Q: A tyrosine sits at the end of one of the target's helices, just beyond a pair of arginines. What protein does it belong to?

A: The TrpR-like protein YerC/YecD, and its partner here is a 93-residue minibinder with three helices. Every structure, and every verdict on whether binding rises, falls or holds, comes from computation rather than measurement.

Q: These are the sequences.

Target: MNDKLKDNQTDLLFAAILSLESIEECYAFFEDISTIAEMKSLAQRFQVALMLRRGHTYADICQVTGVSTATISRVNRCLEYGADGYRMVLDRLEQSGQLPETDDRLDNSHENRRNNH

Starting binder: EIDADALLNSGIELTPAERDAAKLQSLQGDLAFIQERLAETQAGIRELEAAGATEGSSLLLRHLKRLEPNYKRFRRDVRADIARVRARMRARQ

Structure prediction before any mutation:
Amino acid sequence: MNDKLKDNQTDLLFAAILSLESIEECYAFFEDISTIAEMKSLAQRFQVALMLRRGHTYADICQVTGVSTATISRVNRCLEYGADGYRMVLDRLEQSGQLPETDDRLDNSHENRRNNH
Amino acid sequence: EIDADALLNSGIELTPAERDAAKLQSLQGDLAFIQERLAETQAGIRELEAAGATEGSSLLLRHLKRLEPNYKRFRRDVRADIARVRARMRARQ
């Protein structure tokens, strides 16, 4: 339990976010505090970060997400020179098994090389 | 005009000269990003401290003070990388 709440508005917002206990609660809170377009933009940037971490090319990321290469470069700079927020969260989701499975043994990259099938 | 970041991340084979030119442009973008973040961080620290915040009273101030030395280190390292690429390009003529 937090021993104190800070007085500034940003701390209060983050305390509210930390109180959410399910994806359903996240949808409800973000429906109220943001727009569908804002939520989609955040989700797209997070997907770009995941794909960059997994070694996807800019061409792949553009095809999957529809974002510009400028957006991809900005996200990549956050991964390399940011506050480690993407890395910290992606590490935790991976460790807890919550990231979508990547199947680098069975996907299109494997088909291009292969002799197994 | 070719997007240097896209080119470097495309998997396309580049000559050493092409790779250095694209890398220099990419590093200059890195430096601009870092300098923007450092300036924002330093301004935030000044504003919070002028309003009486301390690291004990403000998680935002503590966060910014943790980030500032990281951005200074990133700036130093990227500047060094730029200098190395420029020296390599000069040596190649």
């Amino acid at each position: 339990m937090n021993d104190k709440l800070k007085d500034n508005q940003t701390d209060l917002l983050f305390a509210a976010i930390l109180s959410l206990e399910s994806i359903e609660e996240c949808y409800a809170f973000f429906e109220d505090i943001s727009t569908i377009a804002e939520m989609k933009s955040l989700a797209q940037r997070f997907q770009v970060a995941l794909m960059l971490r997994r070694g996807h090319t800019y061409a792949d990321i553009c095809q999957v997400t529809g974002v510009s290469t400028a957006t991809i470069s900005r996200v990549n700079r956050c991964l390399e020179y940011g506050a480690d927020g993407y890395r910290m969260v992606l590490d935790r989701l991976e460790q807890s098994g919550q990231l979508p499975e990547t199947d680098d043994r069975l996907d299109n990259s494997h088909e291009n090389r292969r002799n197994n099938h | 005009e070719i997007d240097a970041d896209a080119l470097l991340n495309s998997g396309i084979e580049l000559t050493p000269a092409e790779r250095d030119a694209a890398k220099l442009q990419s590093l200059q973008g890195d430096l601009a990003f870092i300098q923007e973040r450092l300036a924002e961080t330093q301004a935030g620290i000044r504003e919070l401290e002028a309003a009486g915040a301390t690291e004990g009273s403000s998680l935002l101030l503590r966060h910014l003070k943790r980030l500032e030395p990281n951005y200074k280190r990133f700036r130093r390292d990227v500047r060094a990388d730029i200098a190395r690429v420029r020296a390599r390009m000069r040596a190649r003529q």

The starting binder is the reference until a variant improves on it. The first variant combines D3Y, E36W and F74W. The binder's loop residue Asp3 hydrogen-bonds to target Thr69, its Glu36 forms a salt bridge with target Arg74, and its Phe74 rests against that tyrosine, target Tyr81. What happens to complex formation?

A: It is predicted to be disfavoured, and no reliable pose emerges. Trading polar partners for bulky rings may be the cost, but the replacements cannot be judged separately.

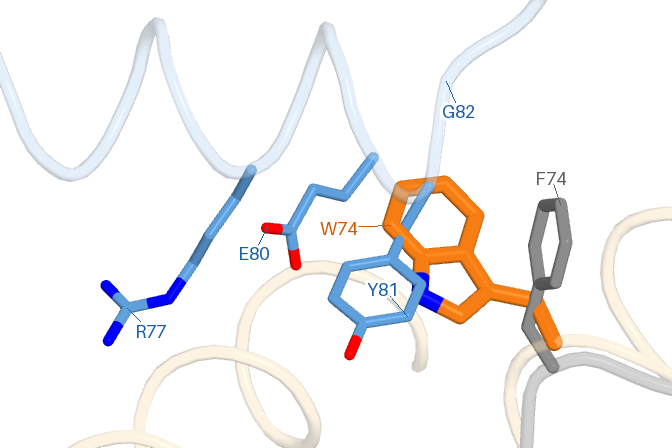
F74W overlaid on the reference pose near target Arg77, Glu80 and Tyr81, with the old side chain gray, the new one orange and target residues blue. Dashes in these pictures mark polar contacts in a single prediction; the description keeps to bonds found in a majority of the models.

Q: Would S26Q, G29Q and F33G together be a gain or a loss? In the binder's second helix, Ser26 and Gly29 graze target Arg77, while Phe33 lies against target Arg74, Arg77, Cys78 and Tyr81.

A: A predicted loss, with the binder's placement uncertain. Removing the phenyl ring is a plausible cause, though the glutamines could contribute.

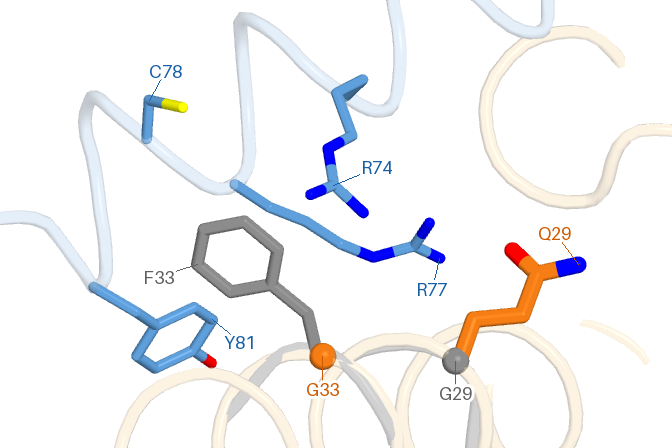
F33G and G29Q overlaid on the reference pose beside target Arg74, Arg77, Cys78 and Tyr81.

Q: Binder Leu59, in the third helix, leans on target Asp11. Is L59Y favourable or unfavourable?

A: Neither; it looks neutral in the predictions. The tyrosine only brushes Asp11, which suggests the leucine's packing there is worth little.

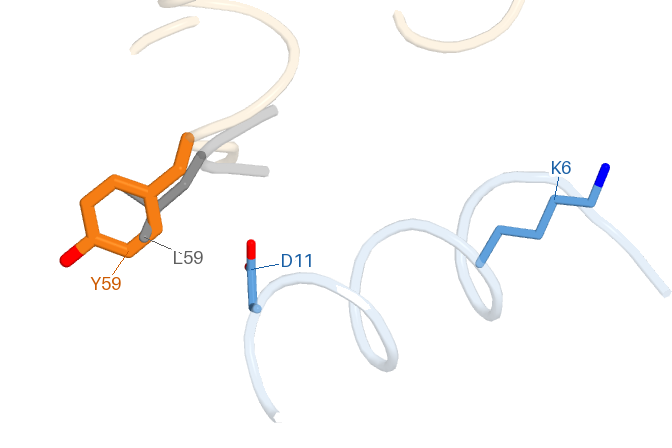
L59Y with target Lys6 and Asp11.

Q: How do S58P, L60I and V78Y together alter the interaction? The binder's loop residue Ser58 just reaches target Lys6. In its third helix, Leu60 skims target Asn8 and Val78 sits against target Tyr81.

A: The predicted interaction is diminished, and no pose is trustworthy. Proline restricts the backbone, isoleucine suits helices less than leucine does, and tyrosine needs more room than valine. Any of these could be responsible.

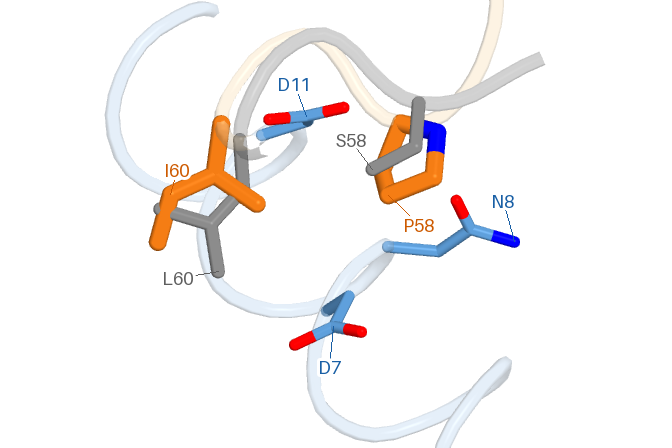
S58P and L60I near target Asp7, Asn8 and Asp11.

Q: Binder Gly29 has only glancing contact with target Arg77. What does G29W do to complex formation?

A: It is predicted to leave it about the same. The pose shifts, yet even tryptophan only grazes Arg77, so the bulk seems to be accommodated without adding a useful contact.

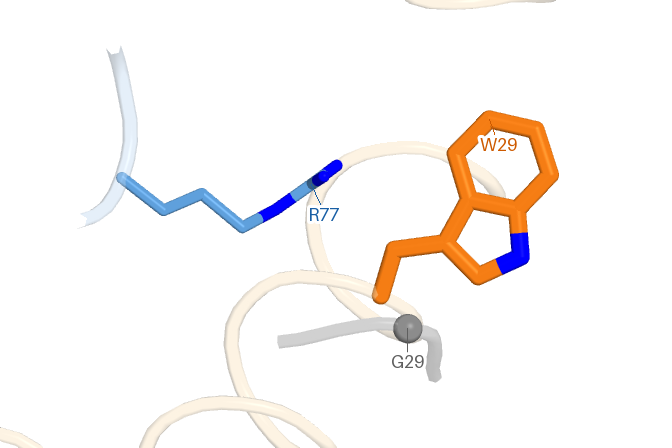
G29W beside target Arg77.

Q: Binder His63, in the third helix, lightly touches target Ala83. Is H63N a gain or a loss?

A: A loss, by prediction, and the complex has no dependable arrangement. So faint an original contact does not explain this.

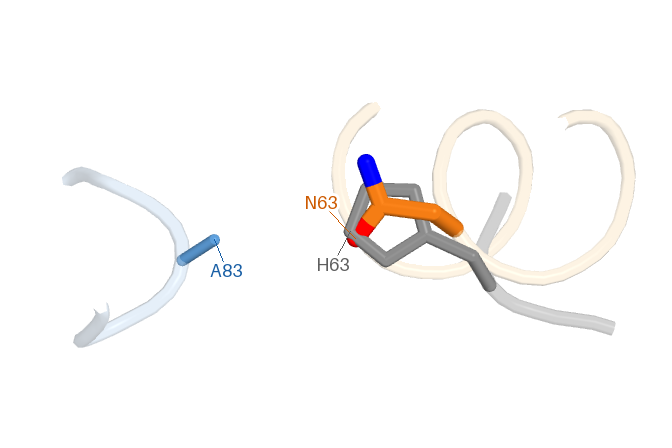
H63N near target Ala83.

Q: Is S58N favourable or unfavourable, given that binder Ser58 is at the edge of contact with target Lys6?

A: Neither, according to the predictions. Asn58 donates a hydrogen bond to target Asp7, but such a bond may do little more than replace one to water.

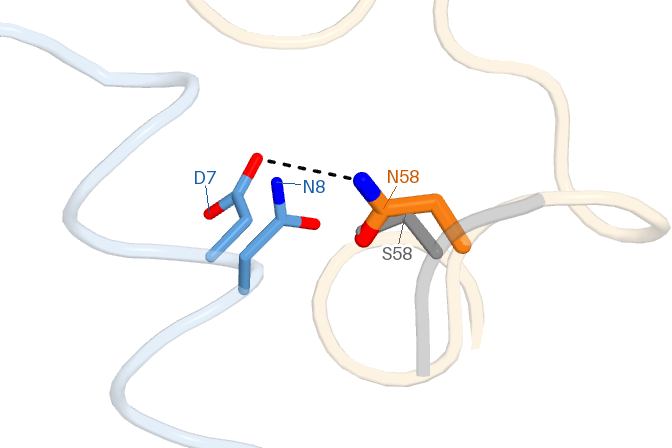
S58N with target Asp7 and Asn8.

Q: Back at binder Gly29, on the fringe of target Arg77, how does G29A alter the interaction?

A: It is expected to leave it essentially unaltered. Alanine also makes only slight contact with Arg77. With both a methyl group and an indole tolerated, size appears to matter little here.

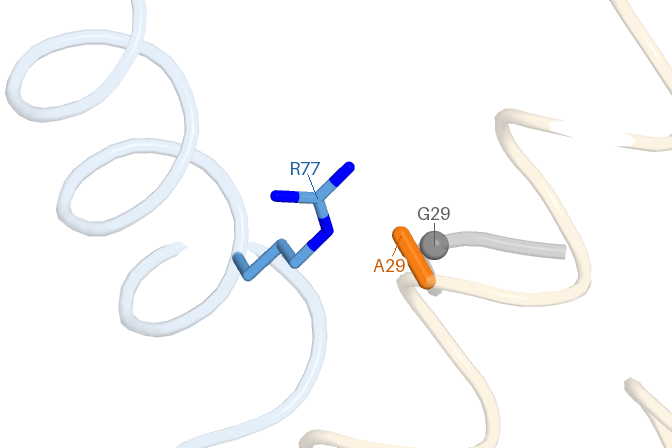
G29A beside target Arg77.

Q: D3R replaces the binder aspartate that hydrogen-bonds to target Thr69. What follows for complex formation?

A: It is predicted to be disfavoured, with no convincing pose. A short carboxylate can accept a bond from the threonine, whereas arginine is long, positive and a donor. The earlier variant containing D3Y also gave up that carboxylate, which fits this reading without proving it.

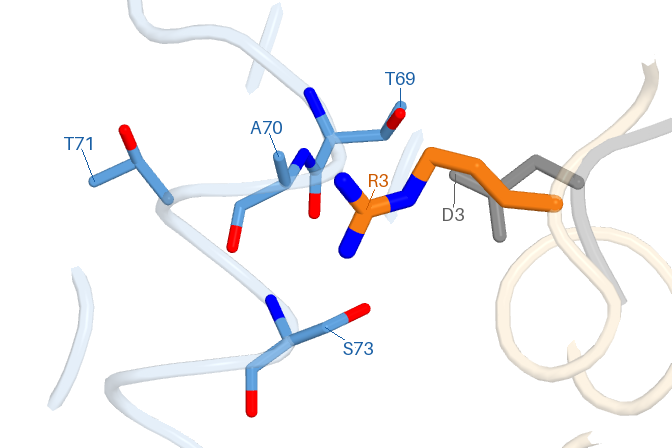
D3R overlaid on the reference pose near target Thr69, Ala70, Thr71 and Ser73.

Q: Binder Phe74, in the third helix, rests on target Tyr81. Would F74A be a gain or a loss?

A: A predicted gain, and this variant becomes the reference. Alanine still packs against Tyr81, so the contact needs no ring. Perhaps a small side chain lets the tyrosine settle more comfortably. That would fit the setback with F74W, although other replacements accompanied it.

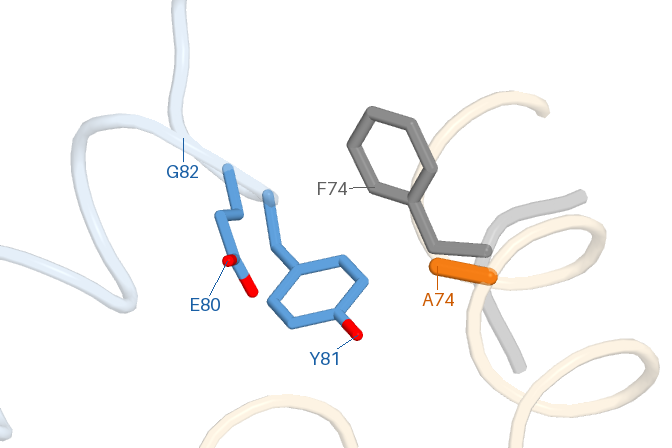
F74A with target Glu80, Tyr81 and Gly82.

Q: With Ala74 in place, is F33Q favourable or unfavourable? Binder Phe33 is the ring lying against target Arg74, Arg77, Cys78 and Tyr81.

A: Strongly unfavourable in the predictions, and the binder cannot be placed with any certainty. The flat, nonpolar ring probably fills the space between the arginine side chains, the cysteine and the tyrosine in a way flexible, polar glutamine cannot. The variant containing F33G points the same way.

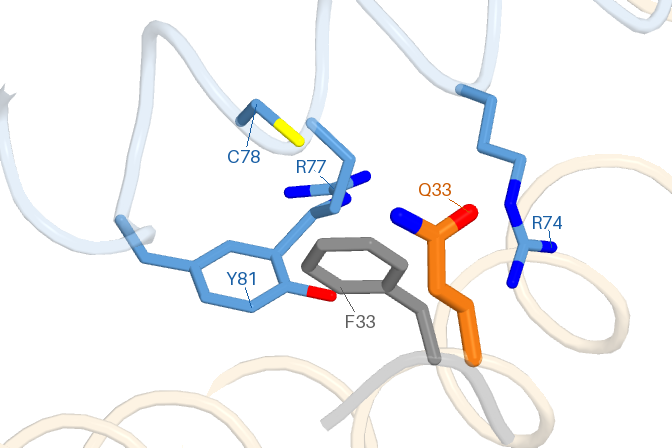
F33Q among target Arg74, Arg77, Cys78 and Tyr81.

Q: In the first helix, binder Asp5 contacts target Tyr58, hydrogen-bonds to target Ser73 and forms a salt bridge with target Arg77. How does D5L alter the interaction?

A: The modelled interaction is diminished, and no clear pose remains. Leucine is of similar size but can make neither the hydrogen bond nor the salt bridge, so this spot likely needs the carboxylate's chemistry.

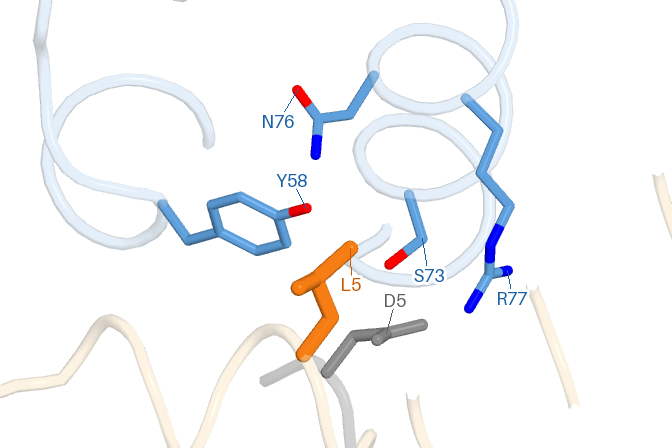
D5L with target Tyr58, Ser73, Asn76 and Arg77.

Q: One turn along, binder Asn9 sits against target Tyr58. What does N9D mean for complex formation?

A: It is predicted to be favoured, so Asp9 joins Ala74 in the reference. The aspartate packs against target Thr57 as well as Tyr58, and hydrogen-bonds to the backbone of Tyr58. Backbone NH groups at the start of a helix are good partners for a carboxylate, which may explain the benefit.

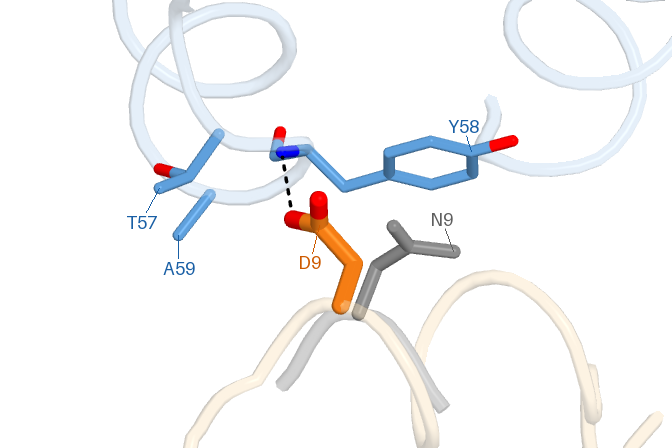
N9D with target Thr57, Tyr58 and Ala59.

Q: Binder Gln35, in the second helix, has no lasting contact with the target. Is Q35E a gain or a loss?

A: Neither one is predicted. Glutamate makes no lasting contact either, so the added charge presumably has nothing to pair with.

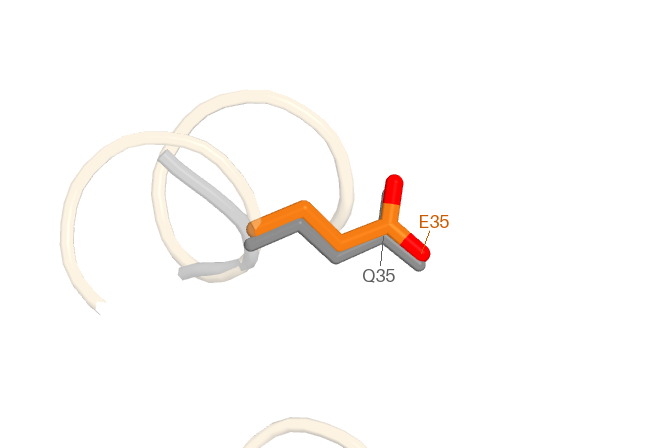
Q35E, with no target residue close enough to draw.

Q: Binder Gly56 lies in a loop, without a regular partner on the target. Is G56D favourable or unfavourable?

A: It looks neutral in the predictions. Asp56 finds no partner. Elsewhere, binder Ala51 stops packing against the target's Asp3, which suggests that this contact is dispensable.

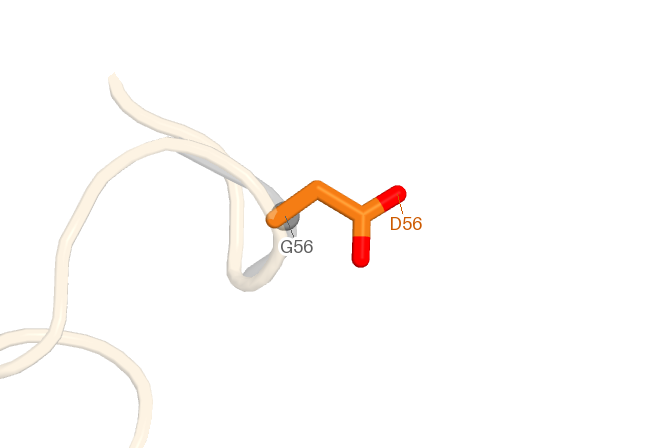
G56D, with no target residue near enough to show.

Q: How does K23R alter the interaction? Binder Lys23, in the second helix, makes no sustained contact with the target.

A: The computed interaction is about the same. Arginine keeps the positive charge and likewise stays out of steady contact, so the target probably notices little difference.

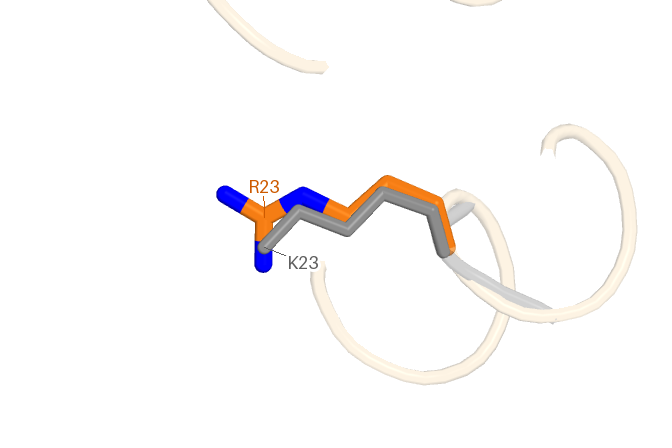
K23R, with no target residue within drawing range.

Q: Binder Ile2, in the opening loop, has no stable target contact. What does I2V do to complex formation?

A: It is predicted to leave it largely unaffected. Valine does not engage the target either, and losing one carbon there seems harmless.

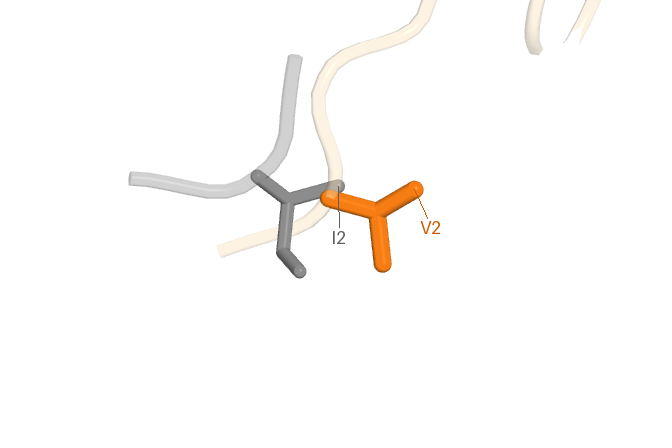
I2V, with no target residue close enough to appear.

Q: Would K23R, L59R and L60H together be a gain or a loss? In the current reference, binder Lys23 has no steady partner, Leu59 only brushes target Asp11, and Leu60 packs against target Asp7.

A: A large predicted gain, and all three replacements are carried forward. Arg59 forms a salt bridge with Asp11, His60 touches Asp7 only lightly, and Arg23 still has no steady partner. The salt bridge is an attractive explanation: it answers a charge that neither leucine nor tyrosine could, and K23R alone was neutral. Histidine may also suit this acidic patch better than leucine, however, and neither L59R nor L60H appears alone, so the credit stays with the combination.

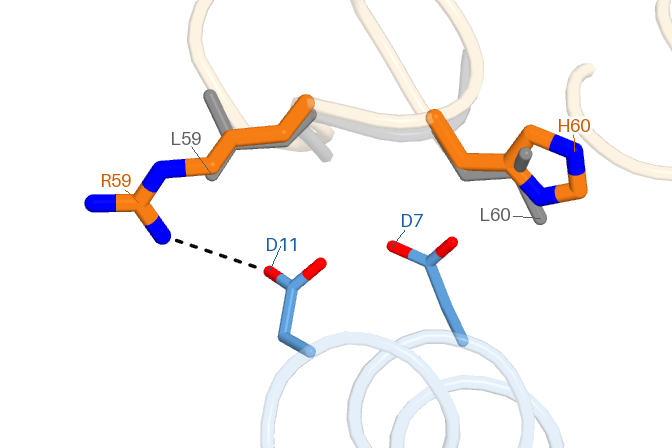
L59R and L60H with target Asp7 and Asp11.

Q: Which design comes out best overall?

A: That last variant, which differs from the start by N9D, K23R, L59R, L60H and F74A. It is predicted to bind far better than the starting binder, and its interface is modelled with confidence.

Final binder: EIDADALLDSGIELTPAERDAARLQSLQGDLAFIQERLAETQAGIRELEAAGATEGSSRHLRHLKRLEPNYKRARRDVRADIARVRARMRARQ

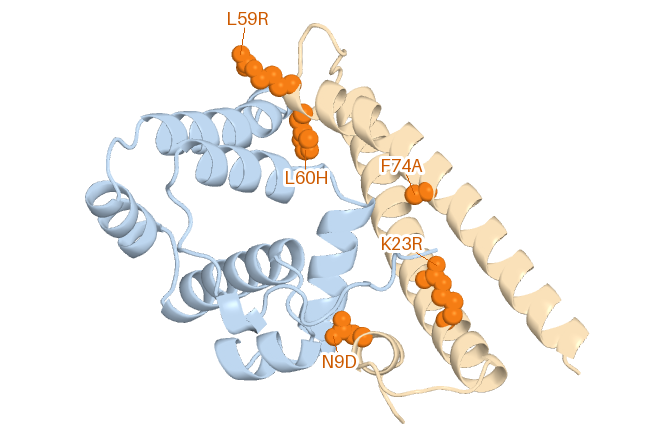
The whole final complex, with the target pale blue, the binder pale orange and side chains that differ from the start as orange spheres.

Q: What does this target want from a binder?

A: The predictions favour an aromatic ring at binder position 33, set among target Arg74, Arg77, Cys78 and Tyr81. Around Tyr81, the binder's Ile34, Ala74 and Val78 supply nonpolar packing, and at position 74 alanine is preferred to phenylalanine.

They also favour short acidic side chains near the binder's N-terminus: Asp3 for target Thr69, Asp5 for target Ser73 and Arg77, and Asp9 for the backbone of target Tyr58. Binder Asp30 and Glu36 pair with target Arg77 and Arg74 respectively, though neither is tested alone. At the target's acidic patch, Asp7 and Asp11, the preferred design offers Arg59 together with His60.

The changes to avoid, on these predictions, are removing the ring at binder position 33, giving up the carboxylates at 3 and 5, and turning His63 into asparagine. The single replacements at binder positions 2, 23, 29, 35, 56 and 58 make little predicted difference. A new contact appears most useful when its shape and charge suit the group it faces.